Designing a minibinder against a DUF1579 domain-containing protein

The target is a DUF1579 domain-containing protein from Bacteroidota, and the sequence shown may be just one domain of it.

Target sequence: MKKLIISVLATLFFATGTLYAQQDKVTDNKNPMNKLSFLLGEWEGTGWRMTQTGKREYTNVFEKVTCRLDCGLFIVEGLGVKTDSVTKESKTVHDAFGIIYHDAKTNSISMRAHTKDGITETVIEFLEEKLIRWNMDIPNGGKIRFTVDFKTANKWIEIGEFSRDGLNWMKFLETTLTKTRD

The starting binder has 92 residues: GEERRDELRRLLMRFKRALARNIRKNGDDDSDDIKFLESIFDFFVDALGLDDGPFSFNRDDLERDYKDFEEDSDDDEDIFDLFMRLMEALEQ

Modelled complex:
């Protein structure tokens, strides 16, 4: 059976288990996660991913983003489903659980994803207020990045790209979601 | 270990064969998707330090050498999963 594909924000994380208690002033009402409030809600749409045979594999994609602990912790649940056109049976081809949180020690927004195949963690970079990116270095100078554009109201437009040299980028993944519930 | 590298080598040979079949079937090498796949294959070969021979990629040879490579029931691996496998193989 084909491996599950992780999409969206839950795709790549580094483990950062160390918490650093700041002065009590950090516990007042200002929440560093507020700048990600546009993520909260339920999302659905479609996406495609390049396979080794040159096909673009299309799936229905669902993302649910909620928060806990006074909204200091975001929970992201991603699901990719492929429906057989004849039998009308659905098959889960992607299932991911992730968290997004502020790491006070590094003053960064971190994300950790769990799938059946493992755990990853990364840091979210803001290119613009509603344009986020995370990166992944792979051996031999290769690079992967995911960019998600939220600038159009209720739209989640994500691309995944690969580069051999960090200069020329080629798309291997694209997902377009619409928010269905706040 | 060597087991992860051996597994990836086997996947790369399947990758090469699937790519050759795609080129033969379509006959158009200007496709951005095909060029992307060639770039990925070359990247993996370089990253694993593989010699010429079975991993060399030549379009003239692909049409000739893979003519009998037909409708194989190969598993269709996601490119992202191949990146993950490469990272595991090289972090030993």
């Amino acid at each position: 059976m084909k491996k599950l594909i992780i999409s969206v924000l839950a795709t790549l994380f580094f483990a950062t288990g160390t918490l650093y208690a700041q002065q009590d002033k950090v516990t007042d009402n200002k929440n560093p996660m507020n700048k990600l409030s546009f993520l909260l809600g339920e999302w659905e749409g479609t996406g495609w991913r390049m396979t080794q045979t040159g096909k673009r594999e299309y799936t229905n994609v669902f993302e649910k983003v909620t928060c806990r602990l006074d909204c200091g912790l975001f929970i992201v649940e991603g699901l990719g489903v492929k429906t057989d056109s004849v039998t009308k049976e659905s098959k889960t081809v992607h299932d991911a659980f992730g968290i997004i949180y502020h790491d006070a020690k590094t003053n960064s927004i971190s994300m950790r994803a769990h799938t059946k195949d493992g755990i990853t963690e990364t840091v979210i970079e803001f290119l613009e207020e509603k344009l986020i990116r995370w990166n992944m270095d792979i051996p031999n100078g290769g690079k992967i990045r995911f960019t998600v554009d939220f600038k159009t109201a209720n739209k989640w437009i994500e691309i995944g790209e690969f580069s051999r040299d960090g200069l020329n980028w080629m798309k291997f993944l694209e997902t377009t979601l619409t928010k269905t519930r706040d | 270990g060597e087991e992860r590298r051996d597994e990836l080598r086997r996947l790369l040979m399947r990758f090469k064969r699937a790519l050759a079949r795609n080129i033969r079937k379509n006959g158009d090498d200007d496709s951005d998707d095909i060029k992307f796949l060639e770039s990925i294959f070359d990247f993996f070969v370089d990253a694993l330090g593989l010699d010429d021979g079975p991993f060399s990629f030549n379009r003239d040879d692909l049409e000739r050498d893979y003519k009998d490579f037909e409708e194989d029931s190969d598993d269709d691996e996601d490119i992202f999963d191949l990146f993950m496998r490469l990272m595991e193989a090289l972090e030993q």

The site is built mostly from strands. It offers nonpolar side chains, including target M50, M136, I138, F162 and F172, along with the polar loop residues Q52, T53, N140 and R164. The binder meets it with helices 1, 2 and 4 and an acidic loop. All structures and binding effects here are model predictions, so experiments might show something different.

Each mutant is made from the best design so far and compared with it. Mutations are always in the binder and come in pairs, which limits what can be pinned on either one.

1. Under F15Y and D42V, predicted affinity for the target drops sharply. F15 in helix 1 originally rests against target Q52, while D42 in helix 2 only grazes target R164. The mutant cannot be placed on the target with confidence, so its contacts are unknown. The added hydroxyl or the lost charge could be responsible. The starting design stays.

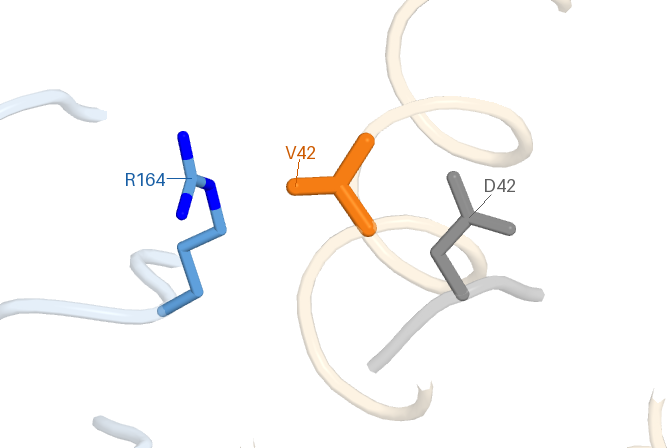
Binder mutation D42V is shown near target R164, with the old side chain gray, the new one orange and target residues blue. Here and below, any dashes link polar atoms that lie close in one sampled model; the discussion ignores those that don't recur across predictions.

2. Note on R21E and M87I: predicted binding goes up greatly. Position 21 in helix 1 makes no lasting target contact with either charge. In helix 4, M87 touches target M136, I138 and P139, whereas I87 touches only I138. Elsewhere, binder S39 gains contact with target M170, and binder F69 with target T53. The more rigid isoleucine may seat the helix better, though the charge reversal could also contribute. Both mutations are carried forward.

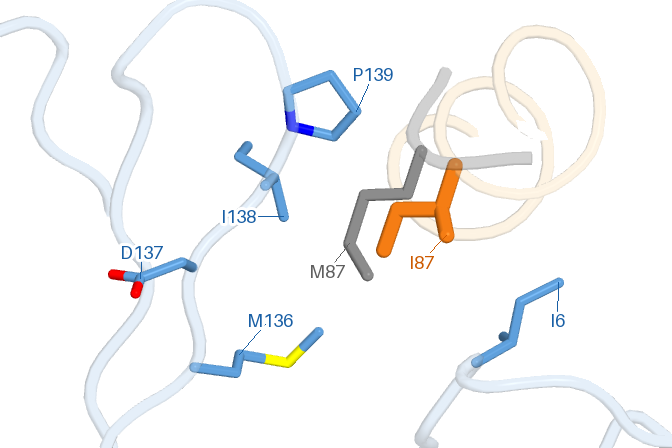
Binder mutation M87I is shown with target M136, I138 and P139.

3. With D33W and D46N, the binder likely ranks far below the best design so far. Both helix 2 aspartates have polar partners: D33 forms a salt bridge with target R56 and leans on target M50, and D46 hydrogen-bonds to target N140. No reliable binding arrangement emerges for the mutant. Tryptophan cannot supply the salt bridge, which is one plausible cause. The pair is discarded.

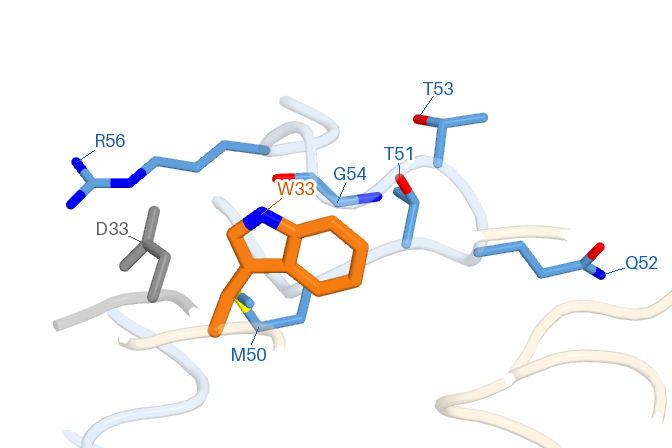
Binder mutation D33W is shown with target M50, G54 and R56.

4. The effect of D33Q and E91V on predicted binding is strongly negative. Q33 keeps the contact with target M50 but loses the salt bridge to target R56. Position 91, near the binder's end, stays marginal, brushing target I138 instead of I5. Binder S39, F69 and M84 also lose contacts. Since even a polar replacement fares badly, the charge at 33 may be what counts. Neither mutation is kept.

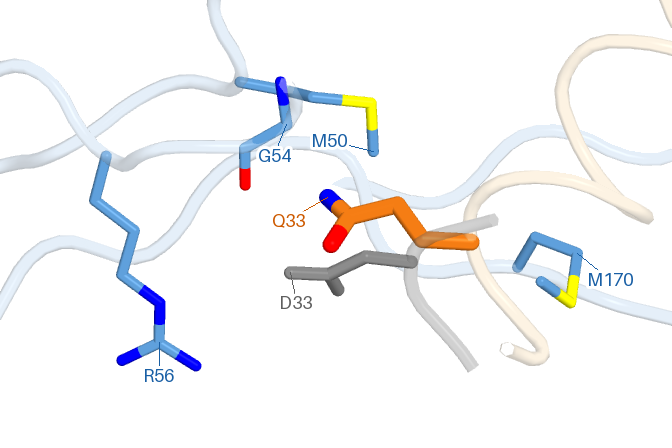
Binder mutation D33Q is shown with target M50 and R56.

5. R14Y with I40L improves predicted binding. In helix 1, R14 only skims target Q52 and T53, while Y14 settles against T53, perhaps because its ring offers a broad packing surface. In helix 2, L40 keeps the old contact with target F162. Binder D76 gains a hydrogen bond to the backbone of target Q52, binder L82 reaches that glutamine, and binder F83 reaches target F172, although binder S39 leaves target M170. Both mutations join the best design so far.

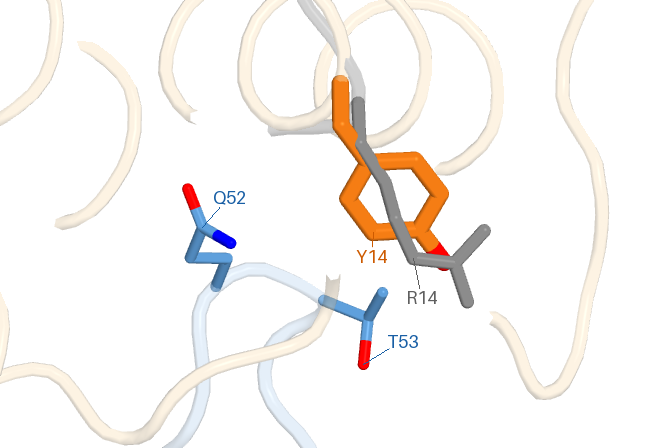
Binder mutation R14Y is shown with target Q52 and T53.

6. Under A18N and L19A, both in helix 1, modelled affinity falls steeply. A18 sits against target T53, but N18 hardly reaches it. The binder shifts, and A19 meets T53, where L19 had no regular target partner. Despite new contacts elsewhere, binder Y14 and F69 lose T53, and binder D46 trades target N140 for R164. Asparagine may suit this close approach poorly, and removing leucine could loosen the binder's core. The pair is dropped.

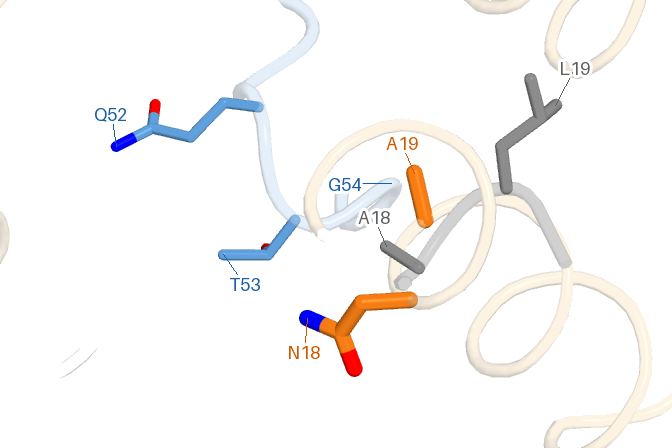
Binder mutations A18N and L19A are shown with target Q52, T53 and G54.

7. Note on A18N and I79V: computed binding goes down a long way. This time N18 stays against target T53. In helix 4, V79 preserves the backbone hydrogen bond to target M50 and the packing on target M50 and T51, and adds target F172. The losses are elsewhere, at binder F69, L82 and L86. The mutated residues' own contacts do not explain the result, and neither is retained.

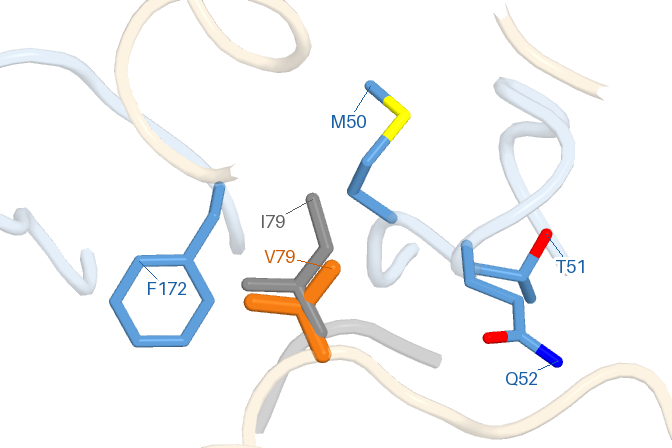
Binder mutation I79V is shown with target M50, T51 and F172.

8. With L37V and I87V, the binder is expected to rank below the best design so far. V37 in helix 2 still meets target M50 and adds G54, and V87 still meets target I138. However, binder Y14 and F69 lose target T53, and binder D76 loses its bond to the backbone of target Q52. Each valine is one carbon smaller and may fill the interface less snugly. L37 and I87 remain.

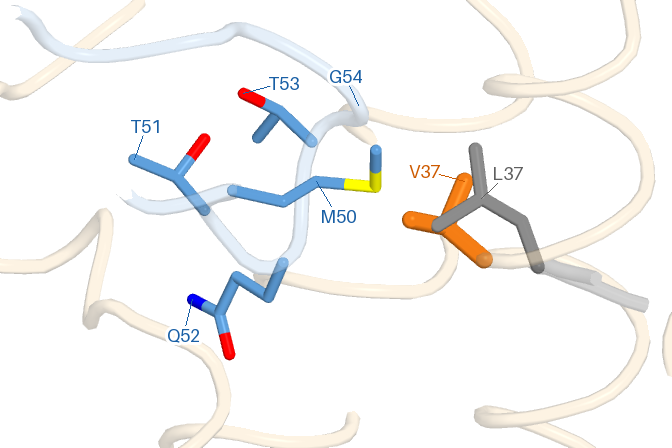
Binder mutation L37V is shown with target M50 and G54.

9. The effect of N22A and D78T on modelled binding is negative. N22 in helix 1 hydrogen-bonds to the backbone of target T53, which alanine's side chain cannot do. In the acidic loop, T78 still lies against target R49 but lacks the salt bridge D78 makes. Two polar links disappear, and gains elsewhere, including a salt bridge from binder E71 to target K55, apparently do not compensate. The mutant is set aside.

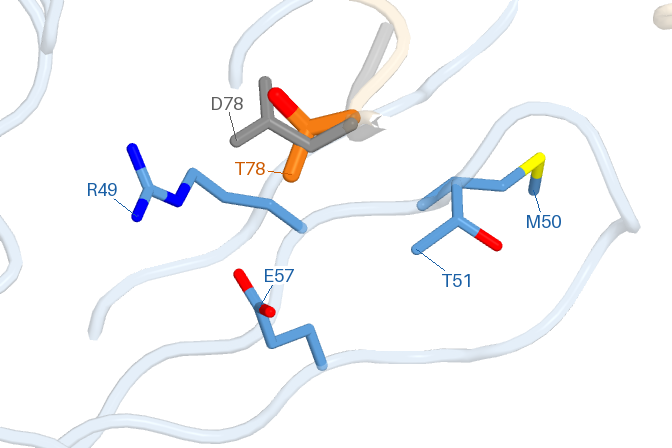
Binder mutation D78T is shown with target R49.

10. S39K with I87M weakens predicted binding. S39 in helix 2 is barely within reach of target R164, while K39 lies on target M170. M87 adds target M136 to its contact with I138. Two salt bridges appear elsewhere, and binder F69 loses target T53. The result agrees with mutant 2 in suggesting isoleucine over methionine at 87, although the lysine could also be at fault. Both mutations are rejected.

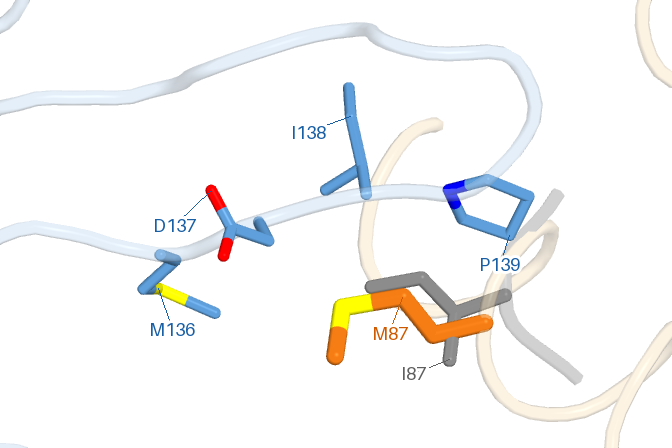
Binder mutation I87M is shown with target M136 and I138.

11. Under F15M and D33P, expected affinity declines sharply. M15 touches target Q52 as F15 does. P33 gives up the salt bridge to target R56 and only brushes target G54. Proline can distort a helix, but loss of the negative charge is what all three replacements at 33 share. Losing the ring at 15 may add to the cost. The best design so far stands.

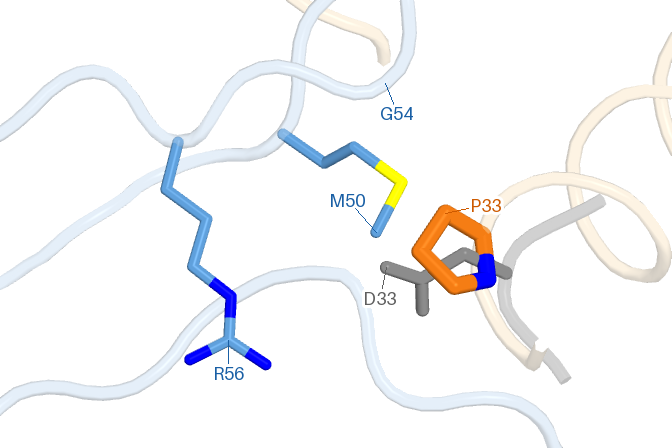
Binder mutation D33P is shown with target G54 and R56.

12. Note on A18N and D81S: predicted binding goes down heavily. N18 again contacts target T53. In helix 4, D81 hardly touches target R49, whereas S81 hydrogen-bonds to target D117. Binder F69 loses target T53, and binder D76 loses its bond to the backbone of target Q52. A18N has now fared badly with three different partners, suggesting that a small side chain fits best there. Neither change is adopted.

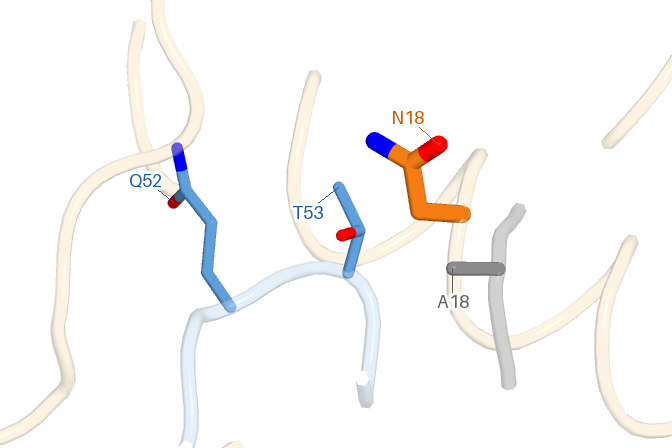
Binder mutation A18N is shown with target Q52 and T53.

13. With F15Q and D81Q, the binder likely ranks far beneath the best design so far. Q15 still touches target Q52, and Q81 gains both packing and a hydrogen bond with target D117. Binder F69 again loses target T53. Tyrosine, methionine and glutamine at 15 have all accompanied large predicted losses, so phenylalanine's nonpolar ring may matter, perhaps within the binder's fold too. The pair is not kept.

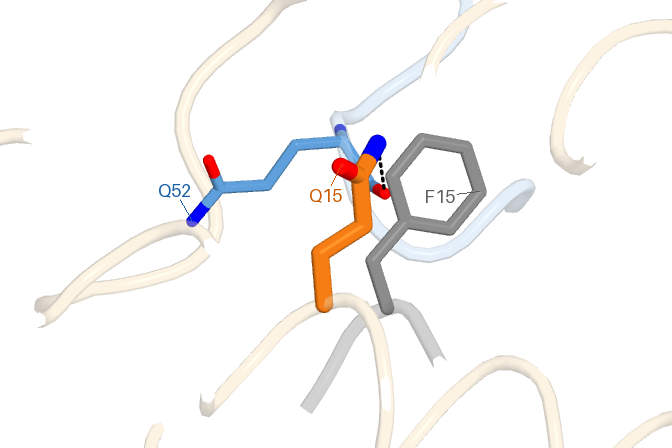
Binder mutation F15Q is shown with target Q52.

14. The effect of F43L and D46L on computed binding is negative. F43 in helix 2 spans target I138, N140, G142, F162 and R164, but L43 misses N140 and G142. L46 cannot make the hydrogen bond to target N140, and binder A47 loses that residue too. This end of the site seems to need both the ring's breadth and a polar partner. F43 and D46 stay.

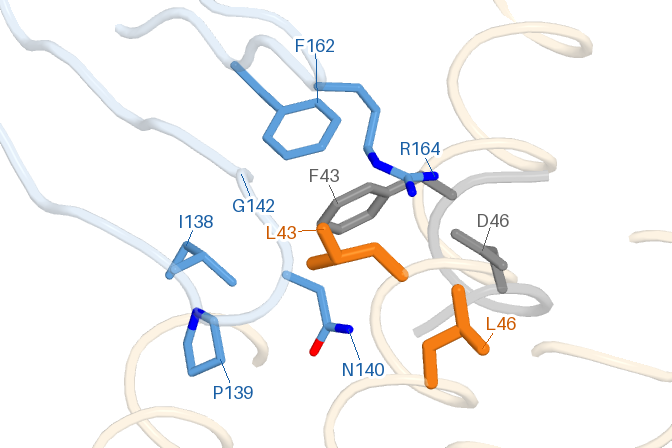
Binder mutations F43L and D46L are shown with target I138, N140, G142, F162 and R164.

15. D75Y with L82P greatly weakens predicted binding. Beforehand, loop residue D75 hydrogen-bonds through its backbone to target Q52, and L82 in helix 4 rests on the same glutamine. The mutant's position on the target is too uncertain to read contacts from. Proline may break the helix, or tyrosine may reshape the loop. Both are discarded.

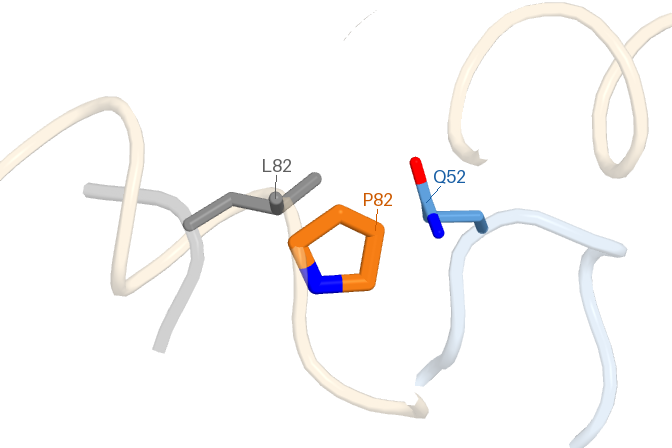
Binder mutation L82P is shown near target Q52, with the mutant laid onto the earlier design's pose.

16. Under D32Y and F69Q, predicted affinity goes down markedly. D32 in helix 2 just reaches target M170, whereas Y32 lies on target M170 and K171 and hydrogen-bonds to the K171 backbone. In the loop, Q69 loses the contact F69 makes with target T53. Binder D76 also loses its bonds to the target backbone at Q52 and T53, and binder F80 leaves target F172. These losses seem to outweigh the tyrosine's gains, and the pair is dropped.

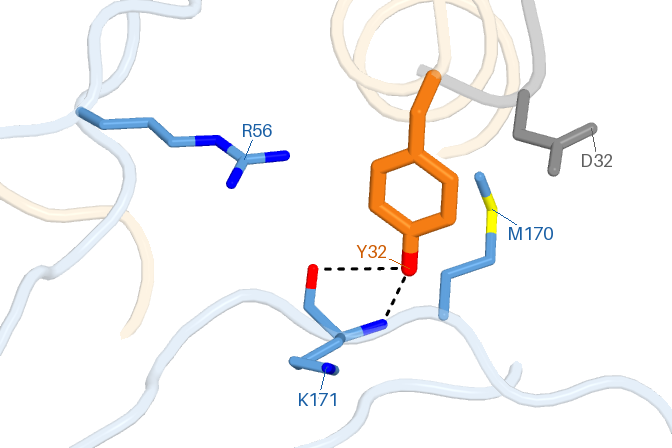
Binder mutation D32Y is shown with target M170 and K171.

The best design overall is mutant 5, carrying R14Y, R21E, I40L and M87I. It is predicted to bind far better than the start, with a confidently modelled interface.

Final sequence: GEERRDELRRLLMYFKRALAENIRKNGDDDSDDIKFLESLFDFFVDALGLDDGPFSFNRDDLERDYKDFEEDSDDDEDIFDLFMRLIEALEQ

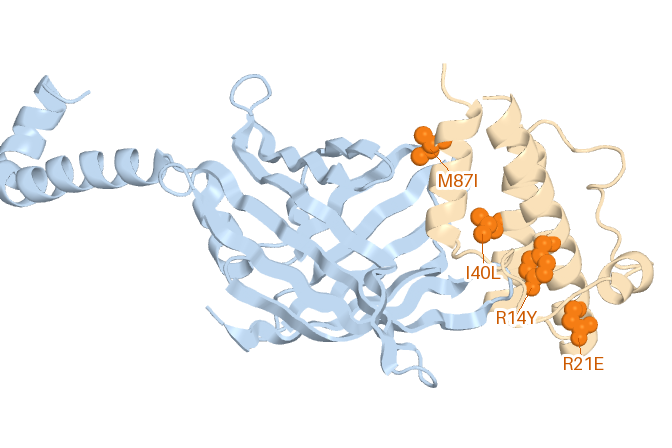
The final complex shows the target in pale blue and the binder in pale orange, with side chains that differ from the start as orange spheres.

Against this target, the predictions favor broad nonpolar coverage of the strands. Binder F36, F43, F80 and F83 supply aromatic rings around target F162, F172 and I138, supported by L37, L40, I79 and I87. Around target Q52 and T53, they favor rings at binder 14, 15 and 69, a small alanine at 18, and hydrogen bonds from binder N22 and the loop spanning 75 to 77. They also favor aspartates at binder 33 and 78 facing target R56 and R49, and at 46 facing target N140.

Although no mutation was tested alone, the predictions argue against removing those charges, replacing F15, putting asparagine at 18, shrinking the nonpolar side chains or placing proline in the helices. A new contact at the edge of the site is not enough when established ones weaken.